# Mutating a nanobody against a CXXX repeat peptide modification system protein

The target is a bacterial CXXX repeat peptide modification system protein, or possibly one domain of it. The site is a helical face together with the neighbouring β-strands, and the binder is a 123-residue nanobody (VHH).

Target sequence: MHSEKVGMVTQEEKNRVMSLHERILGLEELLVSYGRQANIQEEKDELYERLVTDIGATKLKLQNWWDDMYCKYHWKSLEGCNWHIDFQTNEIFLDKNTP

Starting nanobody: QVQLQESGGGLVQAGGSLRLSCTTSGLPVILYDLSWFRQAPGEEREFVGAIEGVRGGTDYADSVKGRFTISRDNAKNTFYLQMNSLKTEDTAVYYCAANRDRLRYPREYYEYWGQGTQVTVSS

This is the structural model for those sequences.
């Protein structure tokens, strides 16, 4: 696997996606913890449904962020390859993949 | 590190049914986007179906719609491919795949893959 730097995003753009990512992780942690509570017998209570809805909405916002960055920057792309972001440096890398 | 292990493959007659399992190690299965792929000898790997993490929306290849169903069981940390009305063209090695990494783009990115299980449908 080799990663090539193909661009950068602004600090504000990175802060946005980092915030979305952290929100998803926090909500997922709550979902898992909530499901482990021995006293919760109904899988479809109000809090569970709100967590599911919030996670879905946040995932869509994160997807839209990637779509927006792709449309804005037009970074180098290759068929079968993915990009990733480095939160410390705001750099975008193209990964020449095979899983 | 997540590991995926398929099981449940085998030999079945056309028209029969088979259920494949994919057991995950690591975080609960409900958190992953999960997919099944298949590959027959000499052919390209083909998407079979997927289930979206958390919300559980499903999507299927046209060739299997109405015959195959994906489901998951969080208590067993496992997801399934129920295959009904099997045809000889369903013969392939079936792979499960999982992704939770949302900081990689685009598209059909799956971070983890199983080793595969053989399904053989005889006429």
């Amino acid at each position: 696997m080799h990663s090539e730097k193909v661009g950068m995003v602004t600090q504000e753009e990175k802060n946005r996606v980092m915030s979305l990512h952290e929100r998803i992780l926090g909500l997922e942690e709550l979902l898992v913890s909530y499901g482990r509570q021995a006293n919760i017998q109904e899988e479809k209570d109000e809090l569970y449904e709100r967590l599911v809805t919030d996670i879905g909405a946040t995932k869509l916002k994160l997807q839209n962020w990637w779509d927006d960055m792709y449309c804005k920057y037009h970074w180098k792309s290759l068929e079968g390859c993915n990009w990733h972001i480095d939160f410390q440096t705001n750099e975008i890398f193209l990964d020449k993949n095979t899983p | 590190q997540v590991q995926l292990q398929e099981s449940g493959g085998g030999l079945v007659q056309a028209g029969g049914s088979l259920r494949l399992s994919c057991t995950t190690s690591g975080l609960p299965v409900i958190l992953y986007d999960l997919s099944w792929f298949r590959q027959a000898p000499g052919e390209e790997r083909e998407f079979v179906g997927a289930i979206e993490g958390v919300r559980g929306g499903t999507d299927y290849a046209d060739s299997v719609k109405g015959r195959f169903t994906i489901s998951r069981d969080n208590a067993k940390n496992t997801f399934y491919l129920q295959m009904n009305s099997l045809k000889t063209e369903d013969t392939a090695v079936y792979y499960c795949a999982a992704n939770r990494d949302r900081l990689r783009y685009p598209r059909e990115y799956y971070e983890y893959w199983g080793q595969g299980t053989q399904v053989t449908v005889s006429s």

Numbering is sequential along each chain, not by an antibody scheme. All structures and binding effects here come from computational prediction, not from lab measurement.

At the start, the binder's CDR1 and CDR2 rest on the helices around target E28, V32 and K59, while CDR3 reaches across to the strand carrying target W83 and I85. Each round mutates the best design so far, the parent, and is compared with it.

## Round 1: R55S/R102K

In the R55S/R102K variant, the binder's predicted hold on the target is much weaker. In CDR3, K102 keeps the arginine's salt bridge to target E28, but loses its packing on L62 and its backbone hydrogen bond to W66. In CDR2, S55 gives up a glancing contact with target V52, and binder G53 loses its backbone hydrogen bond to target K59. Keeping the charge does not keep the contacts, though either mutation could be responsible.

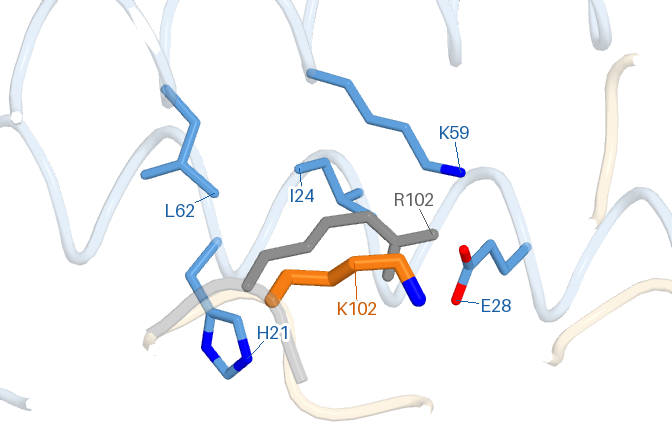
R102K near target I24, E28, K59 and L62, with the old side chain gray, the new one orange and target residues blue. Throughout, dashed lines are the polar contacts of just the one model drawn; the description keeps to bonds found in a majority of the models.

## Round 2: D33G/L103H

Relative to the parent, D33G/L103H makes the predicted interaction far weaker. In CDR3, L103 packs on target H21, I85 and F87, whereas H103 lies against W66 and W83. In CDR1, G33 loses the aspartate's slight contact with target K59. The whole nanobody docks differently, so this says little about histidine in the original position.

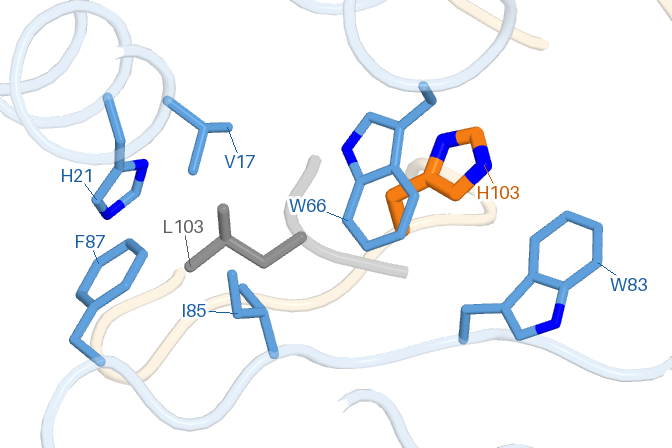
L103H with target H21, W66, W83, I85 and F87.

## Round 3: L31H

What L31H does to predicted binding is reduce it sharply. The parent's CDR1 leucine packs on target E28 and V32, but the variant has no reliable docking arrangement from which to read contacts. A polar ring is plausibly a poor substitute for an aliphatic side chain against valine.

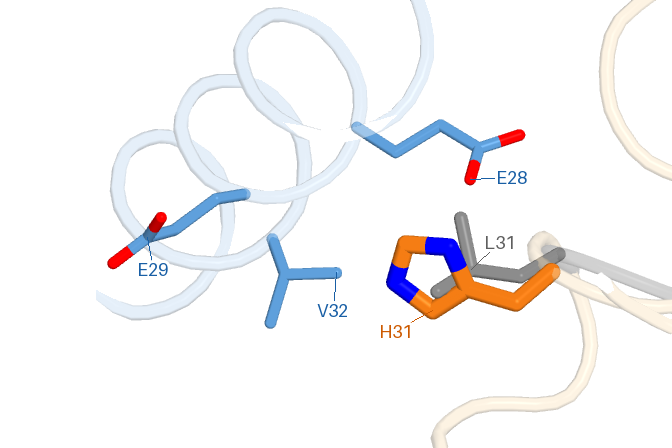
L31H laid onto the parent's pose, beside target E28, E29 and V32.

## Round 4: R55V/L103N

The R55V/L103N variant is predicted to be better able to bind the target. N103 keeps the leucine's contacts with target H21 and F87, packs on H84, and hydrogen-bonds to the backbone of I85. An amide suits a strand whose backbone offers a polar partner. V55 only grazes target V52 and G56.

Elsewhere, binder E52 gains a salt bridge to target K59, while binder R102 loses its packing on K59 and its backbone bond to W66. The I85 bond is an attractive explanation, but the mutations arrive together. Both carry forward.

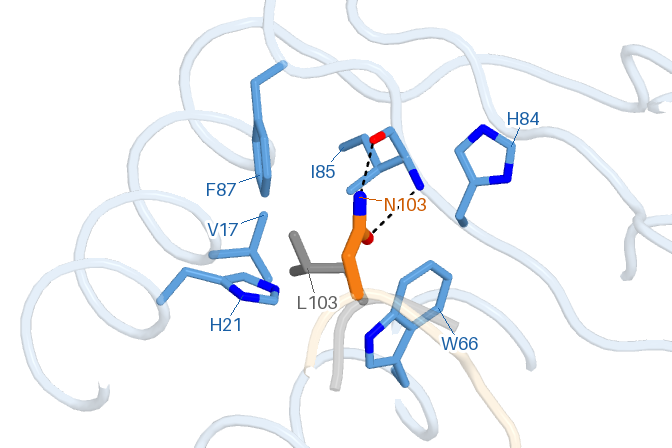
L103N among target H21, H84, I85 and F87.

## Round 5: R102I

With R102I, the modelled hold on the target is stronger. The arginine packs on target I24 and pairs with E28, but also puts a positive charge near K59. Isoleucine packs on target H21, I24 and L25 instead.

The gain comes despite losing both that salt bridge and the one from binder E52 to target K59. Covering the hydrophobic helix surface and removing the repulsion probably outweigh them. Binder Y109 also picks up target M1. This becomes the parent.

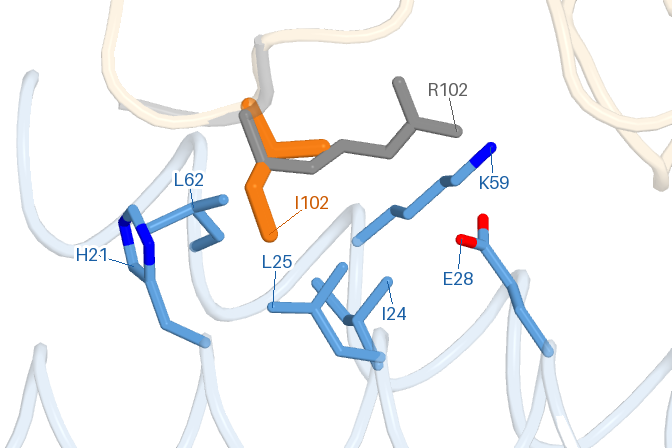
R102I beside target H21, I24, L25, E28 and K59.

## Round 6: V54F

Relative to the parent, V54F makes the computed interaction much weaker. The CDR2 valine sits against target L31, V52 and I55. Phenylalanine keeps these and reaches E28 and K59 too, but other contacts go: binder P28 with target V32, binder G53 with target K59, and binder Y109 with target M1. The ring seems too bulky, gaining local contact while unseating the other loops.

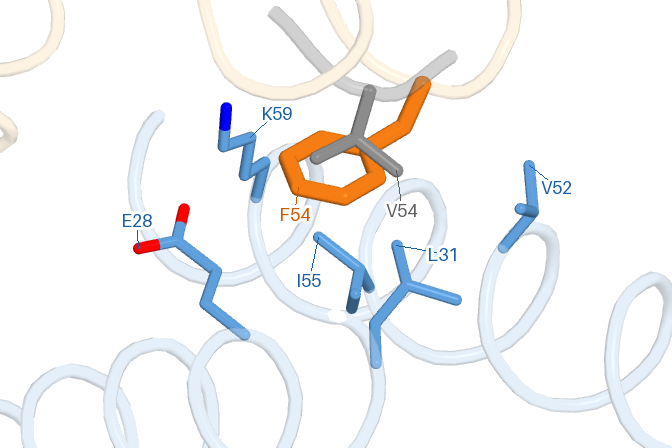
V54F against target E28, L31, V52, I55 and K59.

## Round 7: P28L/N103V

P28L/N103V reduces predicted binding. In CDR1, leucine packs on target V32 just as proline does. V103 touches target H21 and F87, but leaves H84 and cannot make the side-chain hydrogen bond to I85. The bond to target N82 also passes from binder P106 to R104. Losing the I85 bond is a likely cost, although removing proline could loosen CDR1 as well.

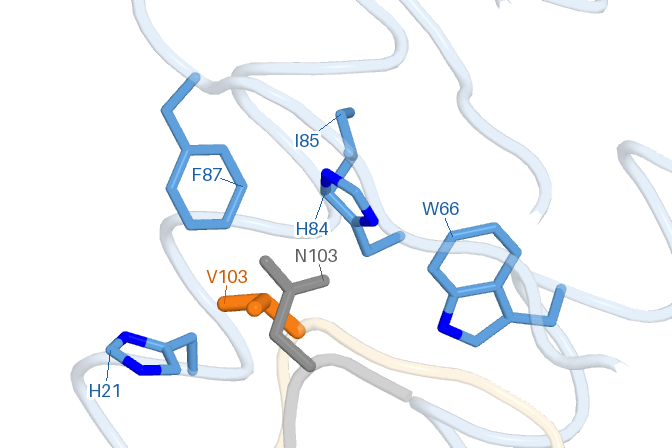
N103V with target H21, H84, I85 and F87.

## Round 8: D33G

D33G is expected to leave the binder far less able to bind the target. The aspartate only brushes target K59, yet with glycine there, binder G53 loses its backbone bond to K59 and binder Y109 leaves target M1. So slight a direct contact hardly explains the drop. D33 may support the loop shape or provide favorable charge near the lysine. This mutation might also account for the result in round 2.

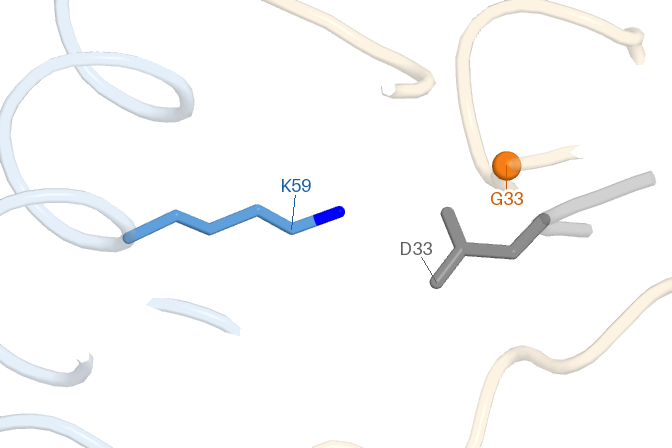
D33G near target K59.

## Round 9: R100P/N103T

In the R100P/N103T variant, the predicted hold is much weaker. Proline removes the CDR3 salt bridge from R100 to target E28 and restricts the backbone. T103 retains target H21 but neither H84 nor the I85 bond, so being polar is apparently not enough. Binder Y109 shifts from target M1 to G80 and C81, and binder G53 loses its bond to target K59. The two mutations' effects cannot be separated.

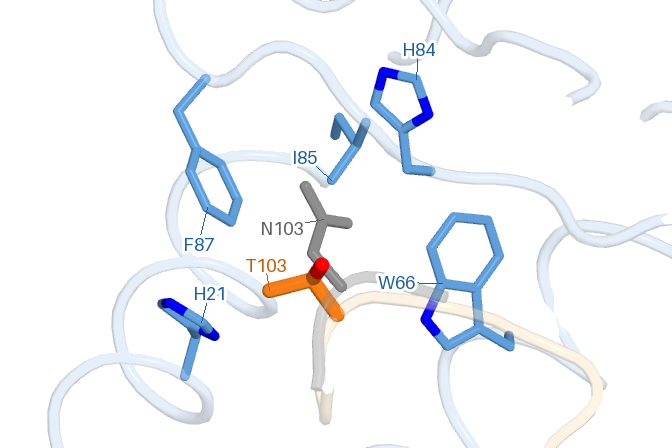
N103T with target H21, H84, I85 and F87.

## Round 10: E52F/R100P

Relative to the parent, E52F/R100P makes the modelled interaction far weaker. In the parent, binder E52 lies at the edge of target K59 and binder R100 pairs with target E28. The variant cannot be placed with confidence, so there are no new contacts to interpret. Both mutations remove a charge complementary to the target, which may be the reason.

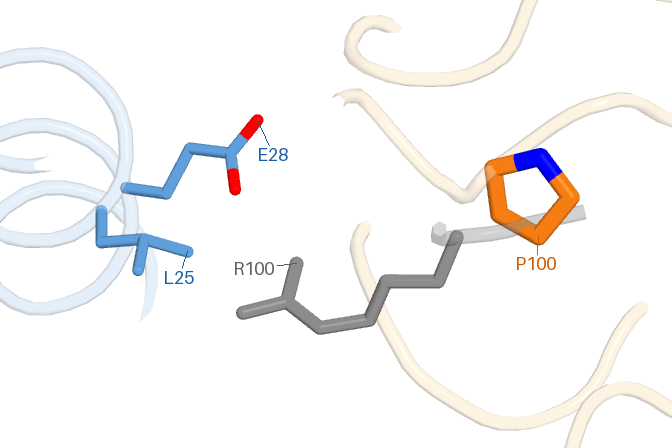
R100P near target L25 and E28.

## Round 11: N103L/Y109R

What N103L/Y109R does to computed binding is cut it substantially. Leucine packs on target H21 and F87, giving up H84 and the I85 bond. Further along CDR3, R109 keeps target N82 but trades the tyrosine's M1 and N97 contacts for G80 and T98, without forming a salt bridge. Both changes could contribute.

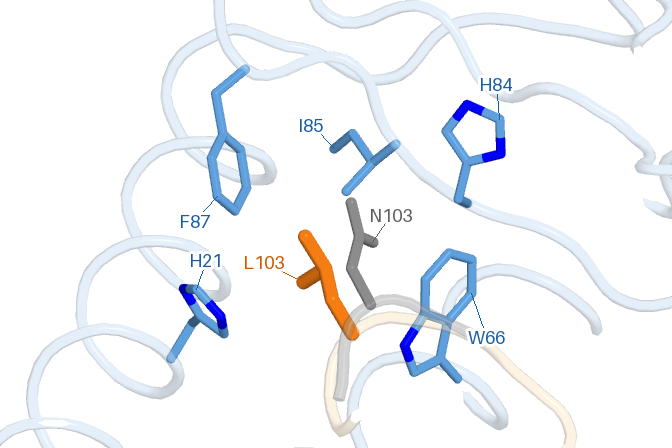
N103L with target H21, W66, H84, I85 and F87.

## Round 12: L34N/G53S

The L34N/G53S variant is predicted to be better able to bind the target. In CDR2, S53 keeps glycine's backbone hydrogen bond to target K59 and adds one from its hydroxyl, a natural partner for lysine. Binder E52 regains its salt bridge to K59. Binder R104 replaces P106 in bonding to target N82, and binder Y109 leaves target M1.

Position 34 in CDR1 has no stable target contact with either residue. Serine is the more visible explanation, but an indirect effect of N34 remains possible. Both join the parent.

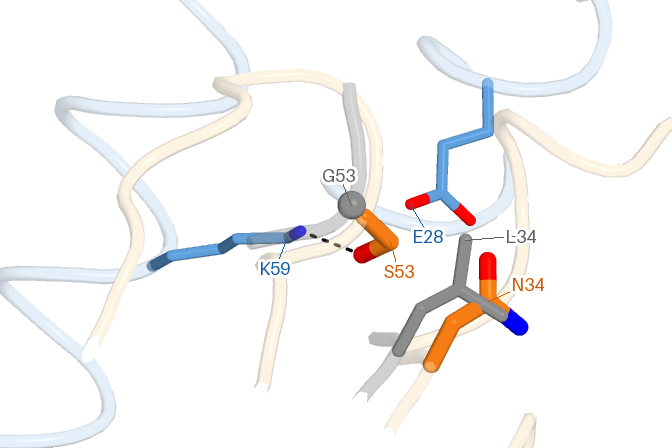
G53S and L34N, with target E28 and K59.

## Round 13: Y109H

With Y109H, the predicted hold on the target is weaker. Tyrosine packs on target N97, whereas the smaller histidine only skims M1 and N82. Binder R104 loses its packing and hydrogen bond with target N82, although binder P106 regains a backbone bond there. The larger ring probably helps seat this end of CDR3.

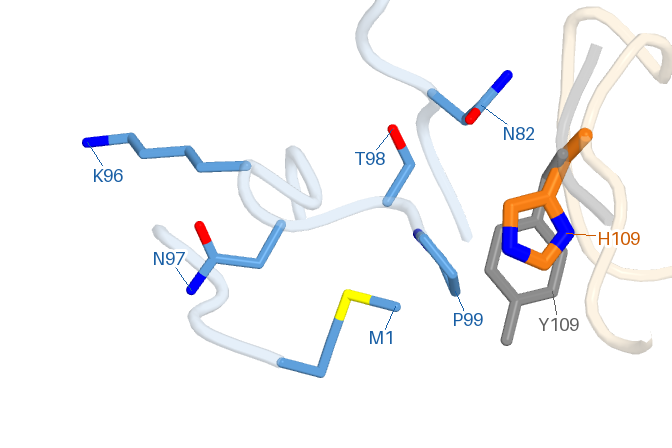
Y109H near target M1, N82 and N97.

## Round 14: I102R/Y105V

Relative to the parent, I102R/Y105V makes the predicted interaction much weaker. R102 recovers the salt bridge to target E28, but abandons H21 and L25 and again sits near K59, reversing round 5. V105 keeps the backbone pairing with target W83 and the packing on W66 and W83, but loses tyrosine's Q63 contact and D67 hydrogen bond. Binder N103 also leaves target H21. Both mutations plausibly cost something.

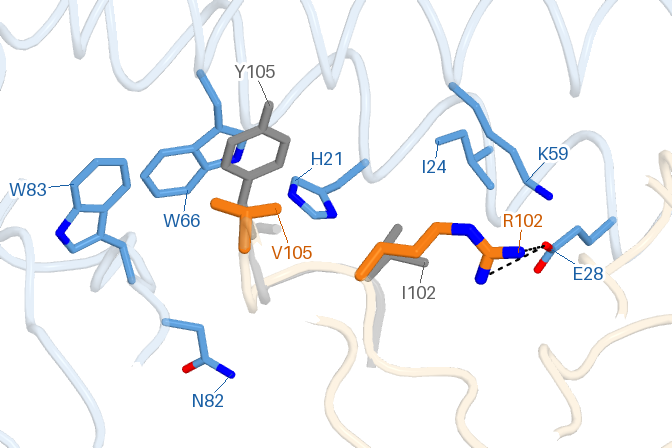
Y105V and I102R with target H21, I24, E28, K59, W66 and W83.

## Round 15: R104G/Y105K

R104G/Y105K greatly reduces modelled binding. Binder R104 bonds to target N82 and forms a salt bridge with D95, while glycine merely brushes L62 and Q63. K105 still lies on target W66 and W83, but loses the D67 bond and the backbone pairing with W83. CDR3 appears to slip off the strand, and the binder's E52 salt bridge and S53 backbone bond to target K59 go too. Neither mutation is tested alone.

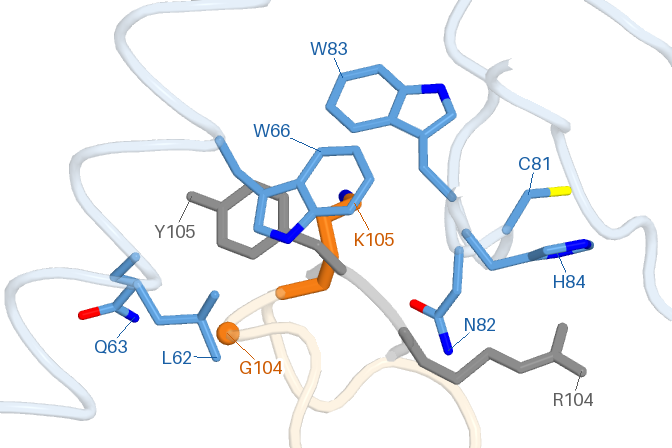
Y105K and R104G among target L62, Q63, W66, N82 and W83.

## Round 16: N103L

N103L is expected to leave the binder less able to bind the target. Leucine again packs on target H21 and F87 in place of H84 and the I85 bond. Binder I102 also loses target L25, and binder R107 comes near the like charge of target K59. This isolates position 103 and supports the idea that asparagine's hydrogen bond is worth more than leucine's hydrophobic packing.

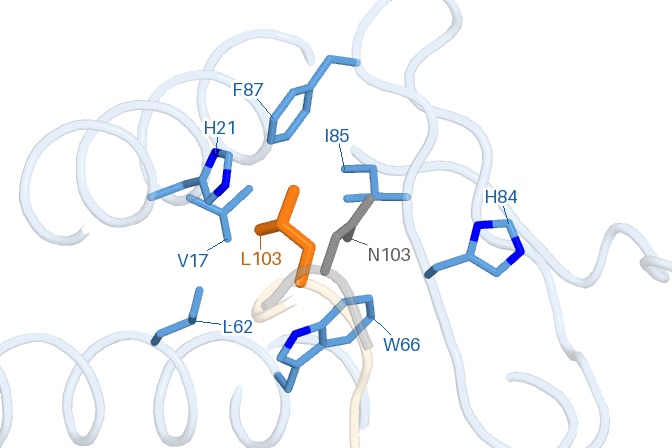
N103L among target H21, L62, H84, I85 and F87.

## Round 17: S53G/Y105P

In the S53G/Y105P variant, the computed hold is far weaker. G53 keeps only the backbone bond to target K59, and the salt bridge from binder E52 disappears. P105 still packs on target W66 and W83, but has no backbone NH for strand pairing and no hydroxyl for D67. New backbone bonds, from binder P105 to target N82 and binder N103 to target I85, evidently do not compensate. The loss cannot be assigned to one mutation.

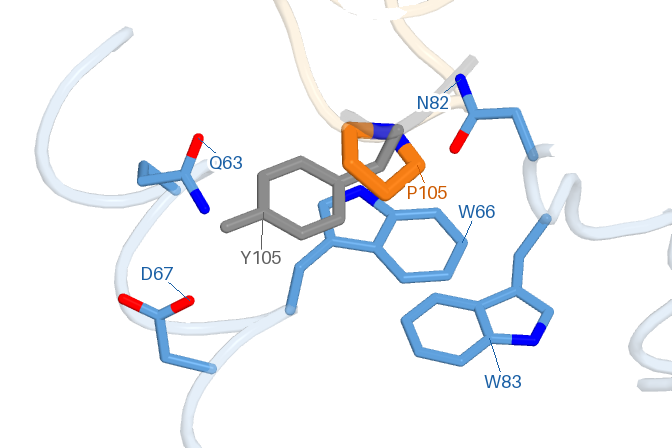
Y105P with target Q63, W66, D67, N82 and W83.

## The resulting design

The best design is the round 12 variant, carrying L34N/G53S/R55V/R102I/L103N. It is predicted to bind far better than the starting nanobody, with a confidently modelled interface that also includes a hydrogen bond from framework N74 to target E42.

Final sequence: QVQLQESGGGLVQAGGSLRLSCTTSGLPVILYDNSWFRQAPGEEREFVGAIESVVGGTDYADSVKGRFTISRDNAKNTFYLQMNSLKTEDTAVYYCAANRDINRYPREYYEYWGQGTQVTVSS

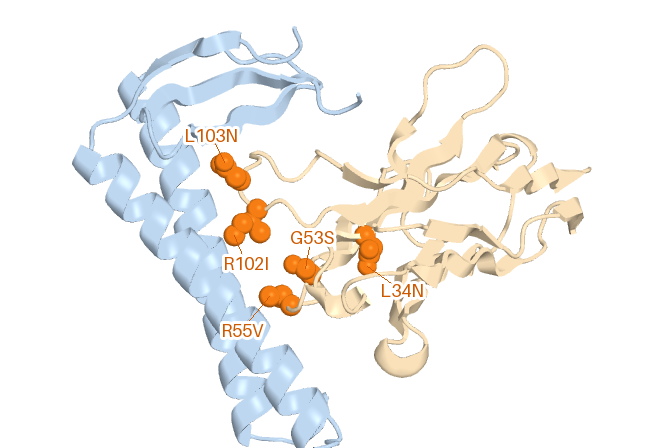
The final complex, with the target pale blue, the binder pale orange and the side chains that differ from the start as orange spheres.

## What this target wants from a binder

On the helices, the predictions favor aliphatic side chains of modest size: binder I102 on target H21, I24 and L25, binder V54 on target L31, V52 and I55, and binder L31 on target V32. They also favor matching the charges nearby, with binder R100 at target E28 and binder E52, S53 and D33 around target K59.

Along the strands, they favor specific polar contacts. Binder N103 bonds to the target I85 backbone, and binder R104 reaches target N82 and D95. Binder Y105 combines packing on target W66 and W83, backbone pairing with W83 and a bond to D67, while binder Y109 rests on target N97.

Single mutations argue against histidine at binder positions 31 and 109, glycine at 33, phenylalanine at 54, arginine at 102 and leucine at 103. The case for keeping E52, S53, R100, R104 and Y105 is less direct, since they change only in double mutants, but every variant replacing one of them is predicted to bind much more weakly.